The target is the C-phycocyanin beta subunit from Synechococcus elongatus.

Target sequence: TFDAFTKVVAQADARGEFLSDAQLDALSRLVAEGNKRIDTVNRITGNASSIVANAARALFAEQPSLIAPGGNAYTNRRMAACLRDMEIILRYVTYAVFTGDASILDDRCLNGLRETYLALGVPGASVAEGVRKMKDAAVAIVSDRNGITQGDCSAIISELGSYFDKAAAAVA

Starting minibinder sequence: MDEVIDRLEELILEFERKDTPESRRDVRRLKYIFNIFEELRKVAKSSPSPASGRNRAQVMALVLRENYPYMSEAGRKVIEELLRRAQ

Modelled complex:
Amino acid sequence: TFDAFTKVVAQADARGEFLSDAQLDALSRLVAEGNKRIDTVNRITGNASSIVANAARALFAEQPSLIAPGGNAYTNRRMAACLRDMEIILRYVTYAVFTGDASILDDRCLNGLRETYLALGVPGASVAEGVRKMKDAAVAIVSDRNGITQGDCSAIISELGSYFDKAAAAVA
Amino acid sequence: MDEVIDRLEELILEFERKDTPESRRDVRRLKYIFNIFEELRKVAKSSPSPASGRNRAQVMALVLRENYPYMSEAGRKVIEELLRRAQ
Repeated sequence: TFDAFTKVVAQADARGEFLSDAQLDALSRLVAEGNKRIDTVNRITGNASSIVANAARALFAEQPSLIAPGGNAYTNRRMAACLRDMEIILRYVTYAVFTGDASILDDRCLNGLRETYLALGVPGASVAEGVRKMKDAAVAIVSDRNGITQGDCSAIISELGSYFDKAAAAVA
Repeated sequence: MDEVIDRLEELILEFERKDTPESRRDVRRLKYIFNIFEELRKVAKSSPSPASGRNRAQVMALVLRENYPYMSEAGRKVIEELLRRAQ
């Protein structure tokens, strides 16, 4: 984070010393980890439409009653609302990745969402499954070796997955 | 140092006006760089010495070089300009 970054520079500056090769290597690694984070956000936001569409398609294939008469996604209006909700959740997951912290996802997106869905008759378990399908699609996109993301990304991918898991649990 | 940060801020605003998917990706990365440089500016106020000046130039160049491959063609030109100014 910035704290570790600025402490290295501040210590050298306070002693009137040039940065050592070891300190420069440490700073380079901190920047490289931040680059993986920003690349992850950009790749997800650049593919947001396909993540949502593919997750919805998979969900409806597994739960066709959702798009049949009486289903919560039956009608163009209800389908659009379903897709919009999934997009909103995906957007707040990307905010959490960008900041490295789930608080905005919890406070601005997930807080009260289960209760709202209960009041509206939205099946929370189906929403949770849609979120899990978005997780699978997003992880696949970030894991794609044809992108610019270099090095071991297992930590940022695990973090990304945890935000989706939090969202699924919150609505289930 | 102040000159580089001020120029970066101007370039961020310019890229925001383009408002394309590509420029929005560049803006996110340029803002990330800007945040690092602002923190470096805060640290710089405490120790004016030849070593601290060189340290900051090295760190700014390091940050710019590490971000270069992730930028669009237009964004790479921004990084190149900032690197020249950081010397």

All structures and binding effects described here are computed, and experiments would be needed to confirm them.

The first step, L62Y+Y70I, is predicted to impair binding severely. In the starting binder, L62 lies against target L27, S28 and V31, and Y70 against target N35, D39 and I148. The variant cannot be placed reliably on the target, so its contacts are unknown and neither helix 3 substitution can be blamed alone.

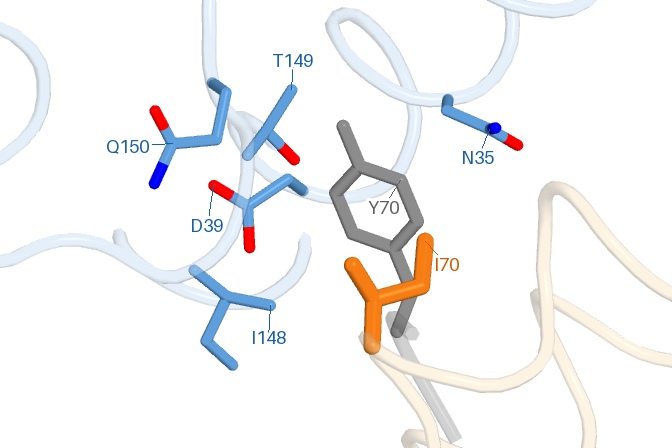
Y70I near target N35, D39 and I148, with the old side chain gray, the new one orange and target residues blue. The close-ups each come from a single predicted structure, whose polar contacts are dashed; the text goes by what most predictions agree on, which may be fewer bonds.

With L62V+E66L, predicted affinity decreases sharply. The pair shortens the leucine and removes a glutamate that hydrogen-bonds to target S28 and touches V31. Either loss could matter, but there is no dependable model of the complex to tell them apart.

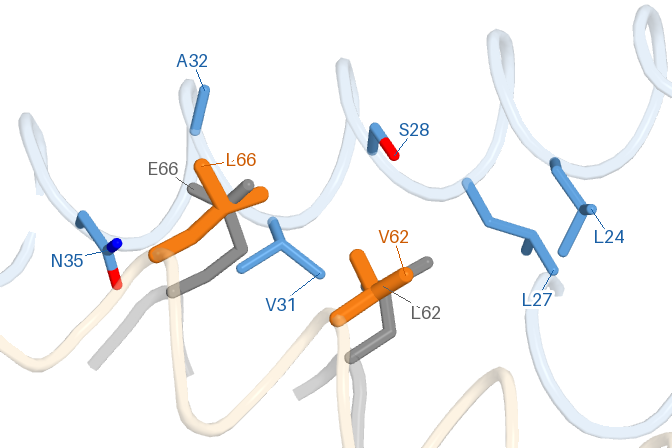
L62V+E66L beside target L24, L27, S28 and V31.

R29Y is predicted to bind far more tightly, and the variant becomes the parent sequence. On binder helix 2, the arginine hydrogen-bonds to target N35 and rests against I38. Tyrosine keeps the I38 contact and bonds to the backbone of target D39 instead, while binder Y32 gains a hydrogen bond to the backbone of target V31. A rigid ring probably suits the hydrophobic I38 surface while holding its hydroxyl within reach of the backbone.

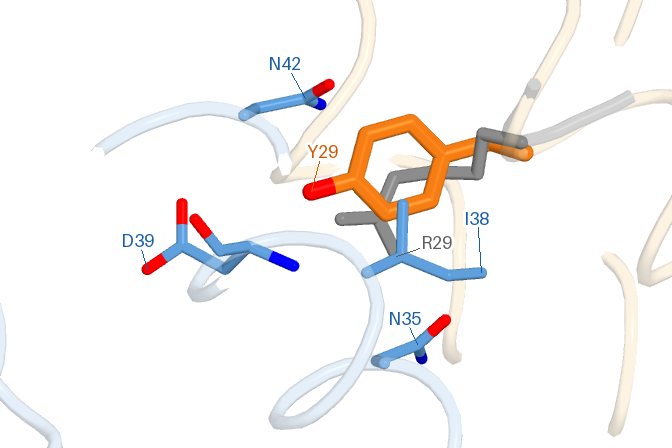
R29Y with target N35, I38, D39 and N42.

V43L+A51K leaves predicted affinity essentially unchanged and is not kept. The lysine adds a hydrogen bond to the backbone of target G16, whereas the leucine retains valine's contacts with target T6 and V9 but loses A10.

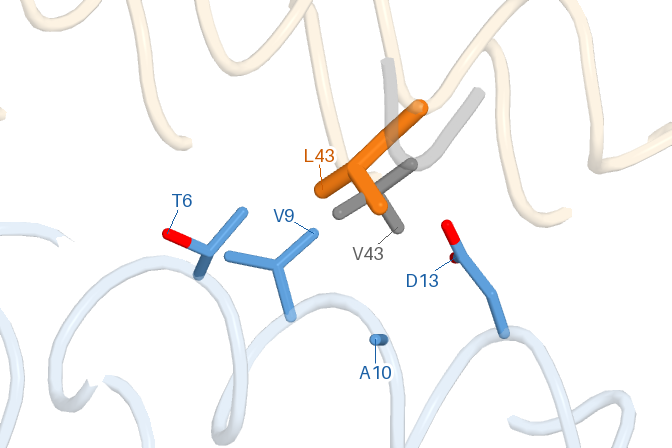
V43L alongside target T6, V9, A10 and D13.

The modelled interface deteriorates with Y32F. Phenylalanine still meets target F2, V31, G34 and I38, but lacks the hydroxyl that bonds to the V31 backbone. This suggests that the tyrosine's polar tip contributes beyond the packing of its ring.

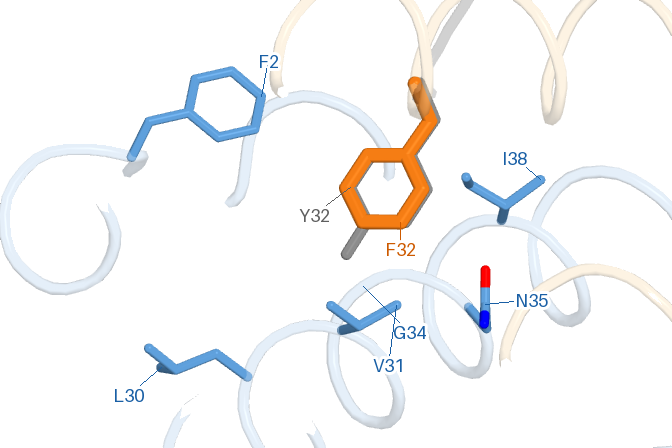
Y32F among target F2, V31, G34 and I38.

On its own, V43L is about level with the parent sequence, and valine stays. Contact with target A10 is again lost, as is that between binder L40 and target F5. The larger side chain appears to be tolerated on helix 2 without adding anything.

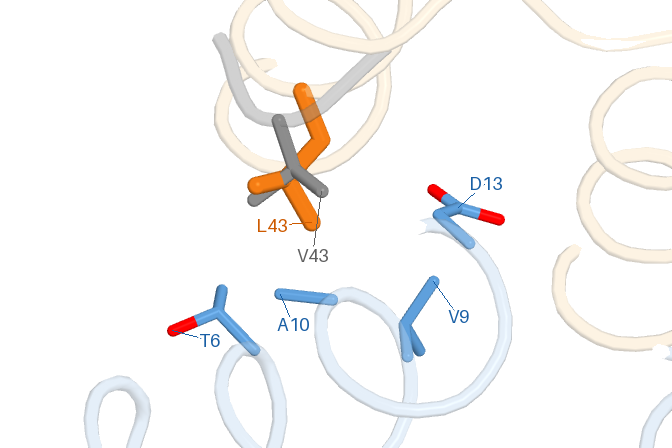
V43L facing target T6, V9 and A10.

N35I is inferior by the score. Binder residue 35 touches target F2 as either asparagine or isoleucine, so the more hydrophobic side chain finds no new partner. Farther away, binder N55 loses its hydrogen bond to target D13, but that also happens without penalty in V43L. The contacts leave this decline unexplained.

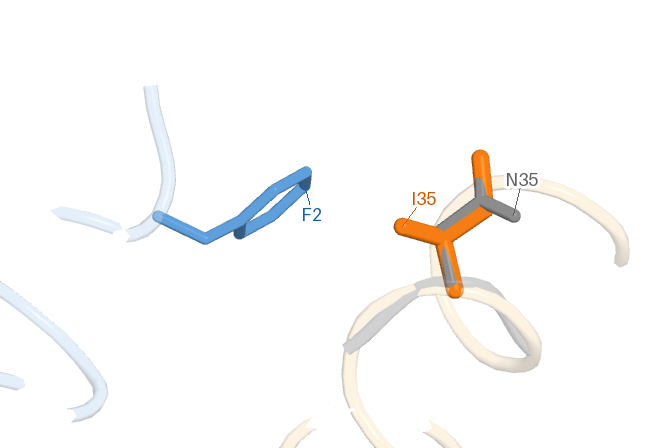
Binder N35I next to target F2.

Predicted affinity decreases greatly with S47H+V63M. In the binder's loop, histidine adds target A14 to serine's D13 contact, and on helix 3 methionine presses against target F5, which valine only grazes. Meanwhile, binder Y32 loses its packing and hydrogen bond with target V31, and binder L40 leaves F5. The added bulk may displace helix 2, though neither substitution is tested alone.

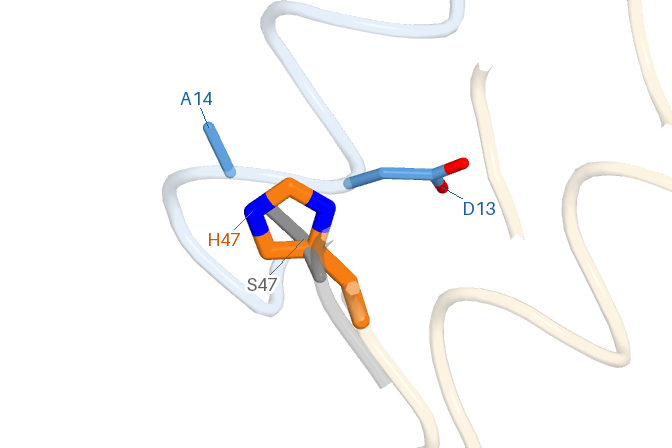
S47H beside target D13 and A14.

L62H is predicted to bind much more weakly. Leucine covers target L24, L27 and S28 in the parent sequence, while the histidine variant yields no trustworthy bound arrangement. A polar ring probably fits this largely aliphatic patch poorly. The earlier pairs containing tyrosine or valine here are consistent with a need for leucine's shape as well as its hydrophobicity.

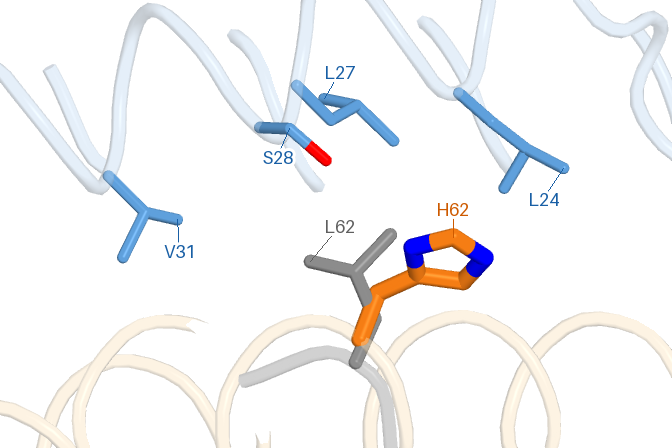
L62H with target L24, L27, S28 and V31.

The modelled interface improves slightly with S46K+S47N, and both substitutions enter the parent sequence. Binder residue 46 has no lasting contact with the target before or after. Asparagine at 47 keeps target D13 and reaches A14, although the salt bridge from binder R56 to D13 is lost. Histidine also reaches A14 in a much poorer variant, so that contact is an uncertain explanation for the small gain.

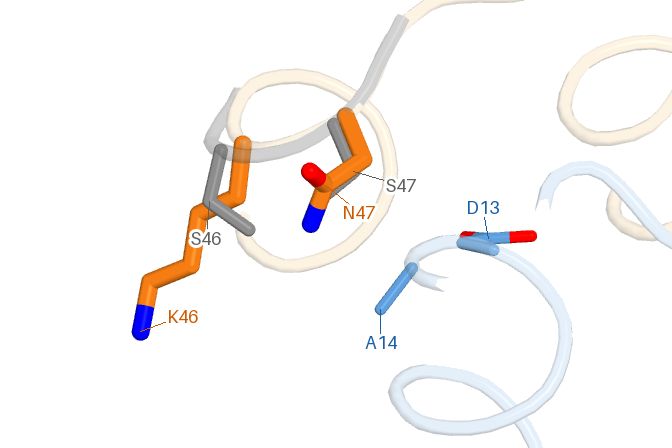
S46K+S47N, shown with target D13 and A14.

Y32H is predicted to impair binding. Histidine retains only target I38, giving up F2, V31, G34 and the hydrogen bond to the V31 backbone. Taken with Y32F, this implies that the site favors both a large aromatic surface and a hydroxyl at its far end.

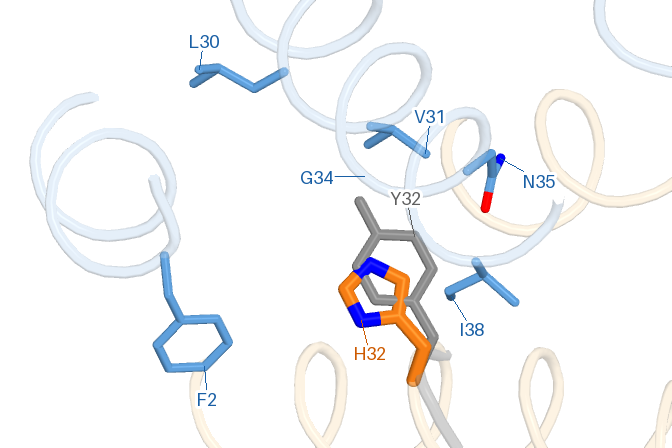
Y32H amid target F2, V31, G34 and I38.

The next step, E66Y, is inferior by the score. Tyrosine still touches target S28 and V31, and its backbone still bonds to target N35, but glutamate's hydrogen bond to S28 disappears. Binder Y32 also stops packing against V31. A flexible hydrogen-bond acceptor may serve better here, which would also fit the earlier pair containing E66L.

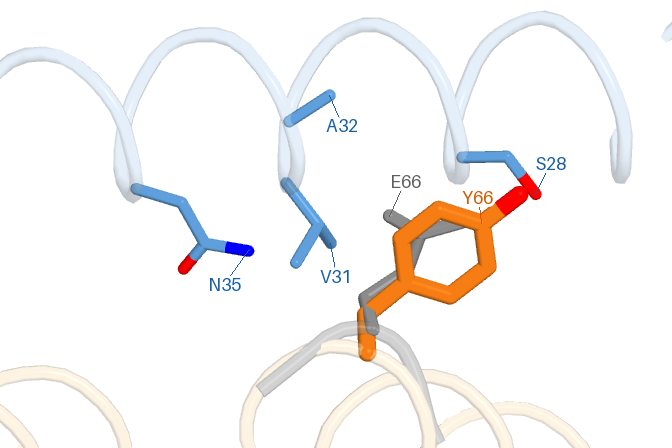
E66Y near target S28, V31, A32 and N35.

Predicted affinity increases with R25Q+A51K, and the pair is carried forward. Where arginine simply rests against target N42, glutamine adds hydrogen bonding that involves its own backbone and that of N42. Lysine keeps alanine's contacts with target E17 and F18 and bonds to the G16 backbone. Since A51K makes the same bond without a net benefit alongside V43L, the gain may come from R25Q or from the combination, but R25Q is not tested alone.

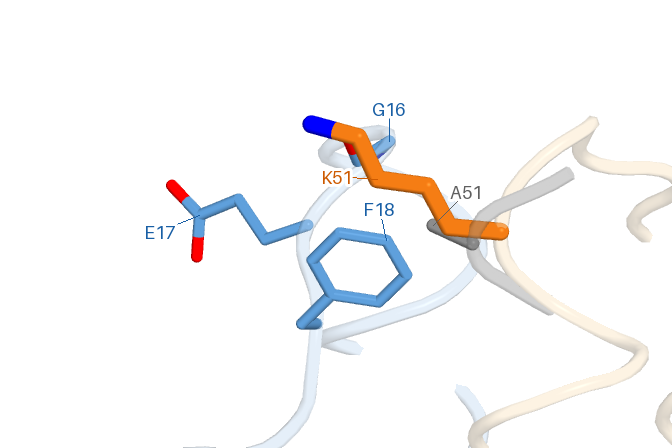
A51K by target G16, E17 and F18.

S52Y+N67A makes no appreciable difference to predicted affinity and is not adopted. Tyrosine lies against target V9 and D13, where serine only brushes D13, and binder residue 67 stays marginal to the interface. Binder Y32 loses its hold on target V31, which may offset the new packing.

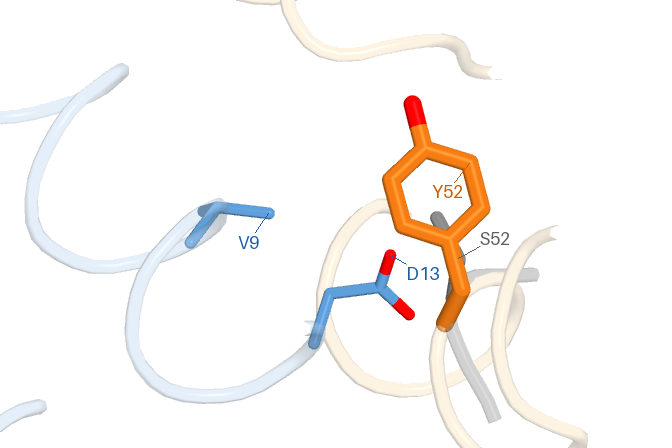
S52Y with target V9 and D13.

With P21R+I36L, the design is predicted to bind slightly more weakly. Arginine just reaches target G46, where proline has no stable contact, and leucine meets target F2 and F5 as isoleucine does. Packing is lost between binder Y32 and target V31 and between binder L40 and target F5, hinting at a small shift of helix 2 that either substitution could cause.

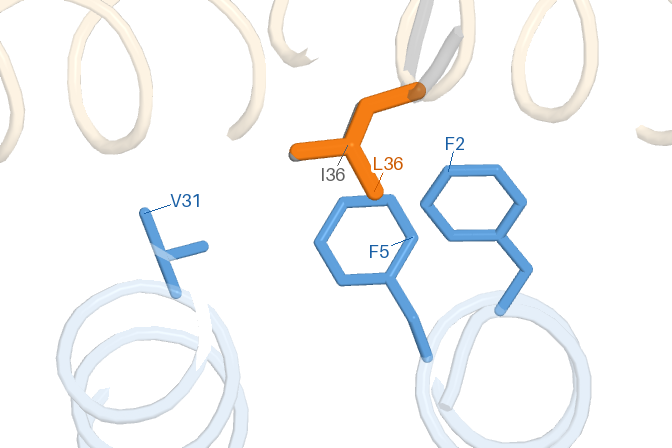
I36L beside target F2, F5 and V31.

The best design overall carries R25Q+R29Y+S46K+S47N+A51K. Its interface is modelled with confidence, and it is predicted to bind far more tightly than the starting minibinder.

Final sequence: MDEVIDRLEELILEFERKDTPESRQDVRYLKYIFNIFEELRKVAKKNPSPKSGRNRAQVMALVLRENYPYMSEAGRKVIEELLRRAQ

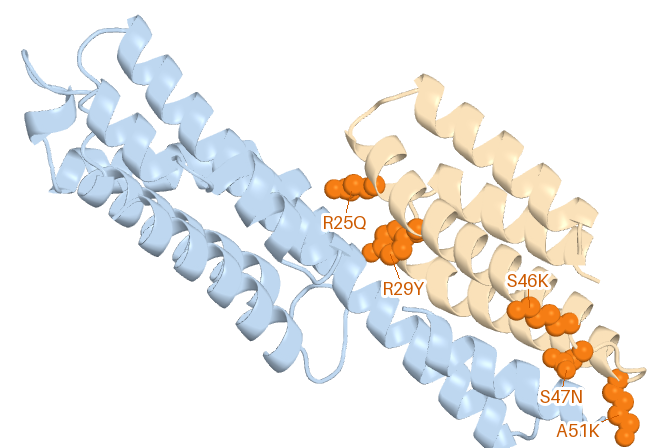
The whole final complex, with the target pale blue, the binder pale orange and side chains that differ from the start as orange spheres.

For this target, the predictions favor tyrosines at binder positions 29 and 32, each laying its ring against target I38 and hydrogen-bonding to the target backbone. R29Y brings the largest gain, and neither phenylalanine nor histidine matches Y32. Further along helix 2, aliphatic I36, L40 and V43 cover the target surface formed by F2, F5, V9 and A10, with leucine tolerated at 43. On helix 3, the preference is for leucine at 62, against target L24 and L27, and glutamate at 66, although its bond to target S28 is absent from the final model.

Polar side chains are favored around these patches: binder Q25 and R28 at target N42, K51 and N55 along the target backbone from G16 to L19, and N47 and R56 at target D13. Support for these is less direct, resting on paired substitutions or on contacts alone. The predictions argue against histidine at 62, tyrosine at 66 and isoleucine at binder position 35, and suggest caution with added bulk that costs binder Y32 its contact with target V31.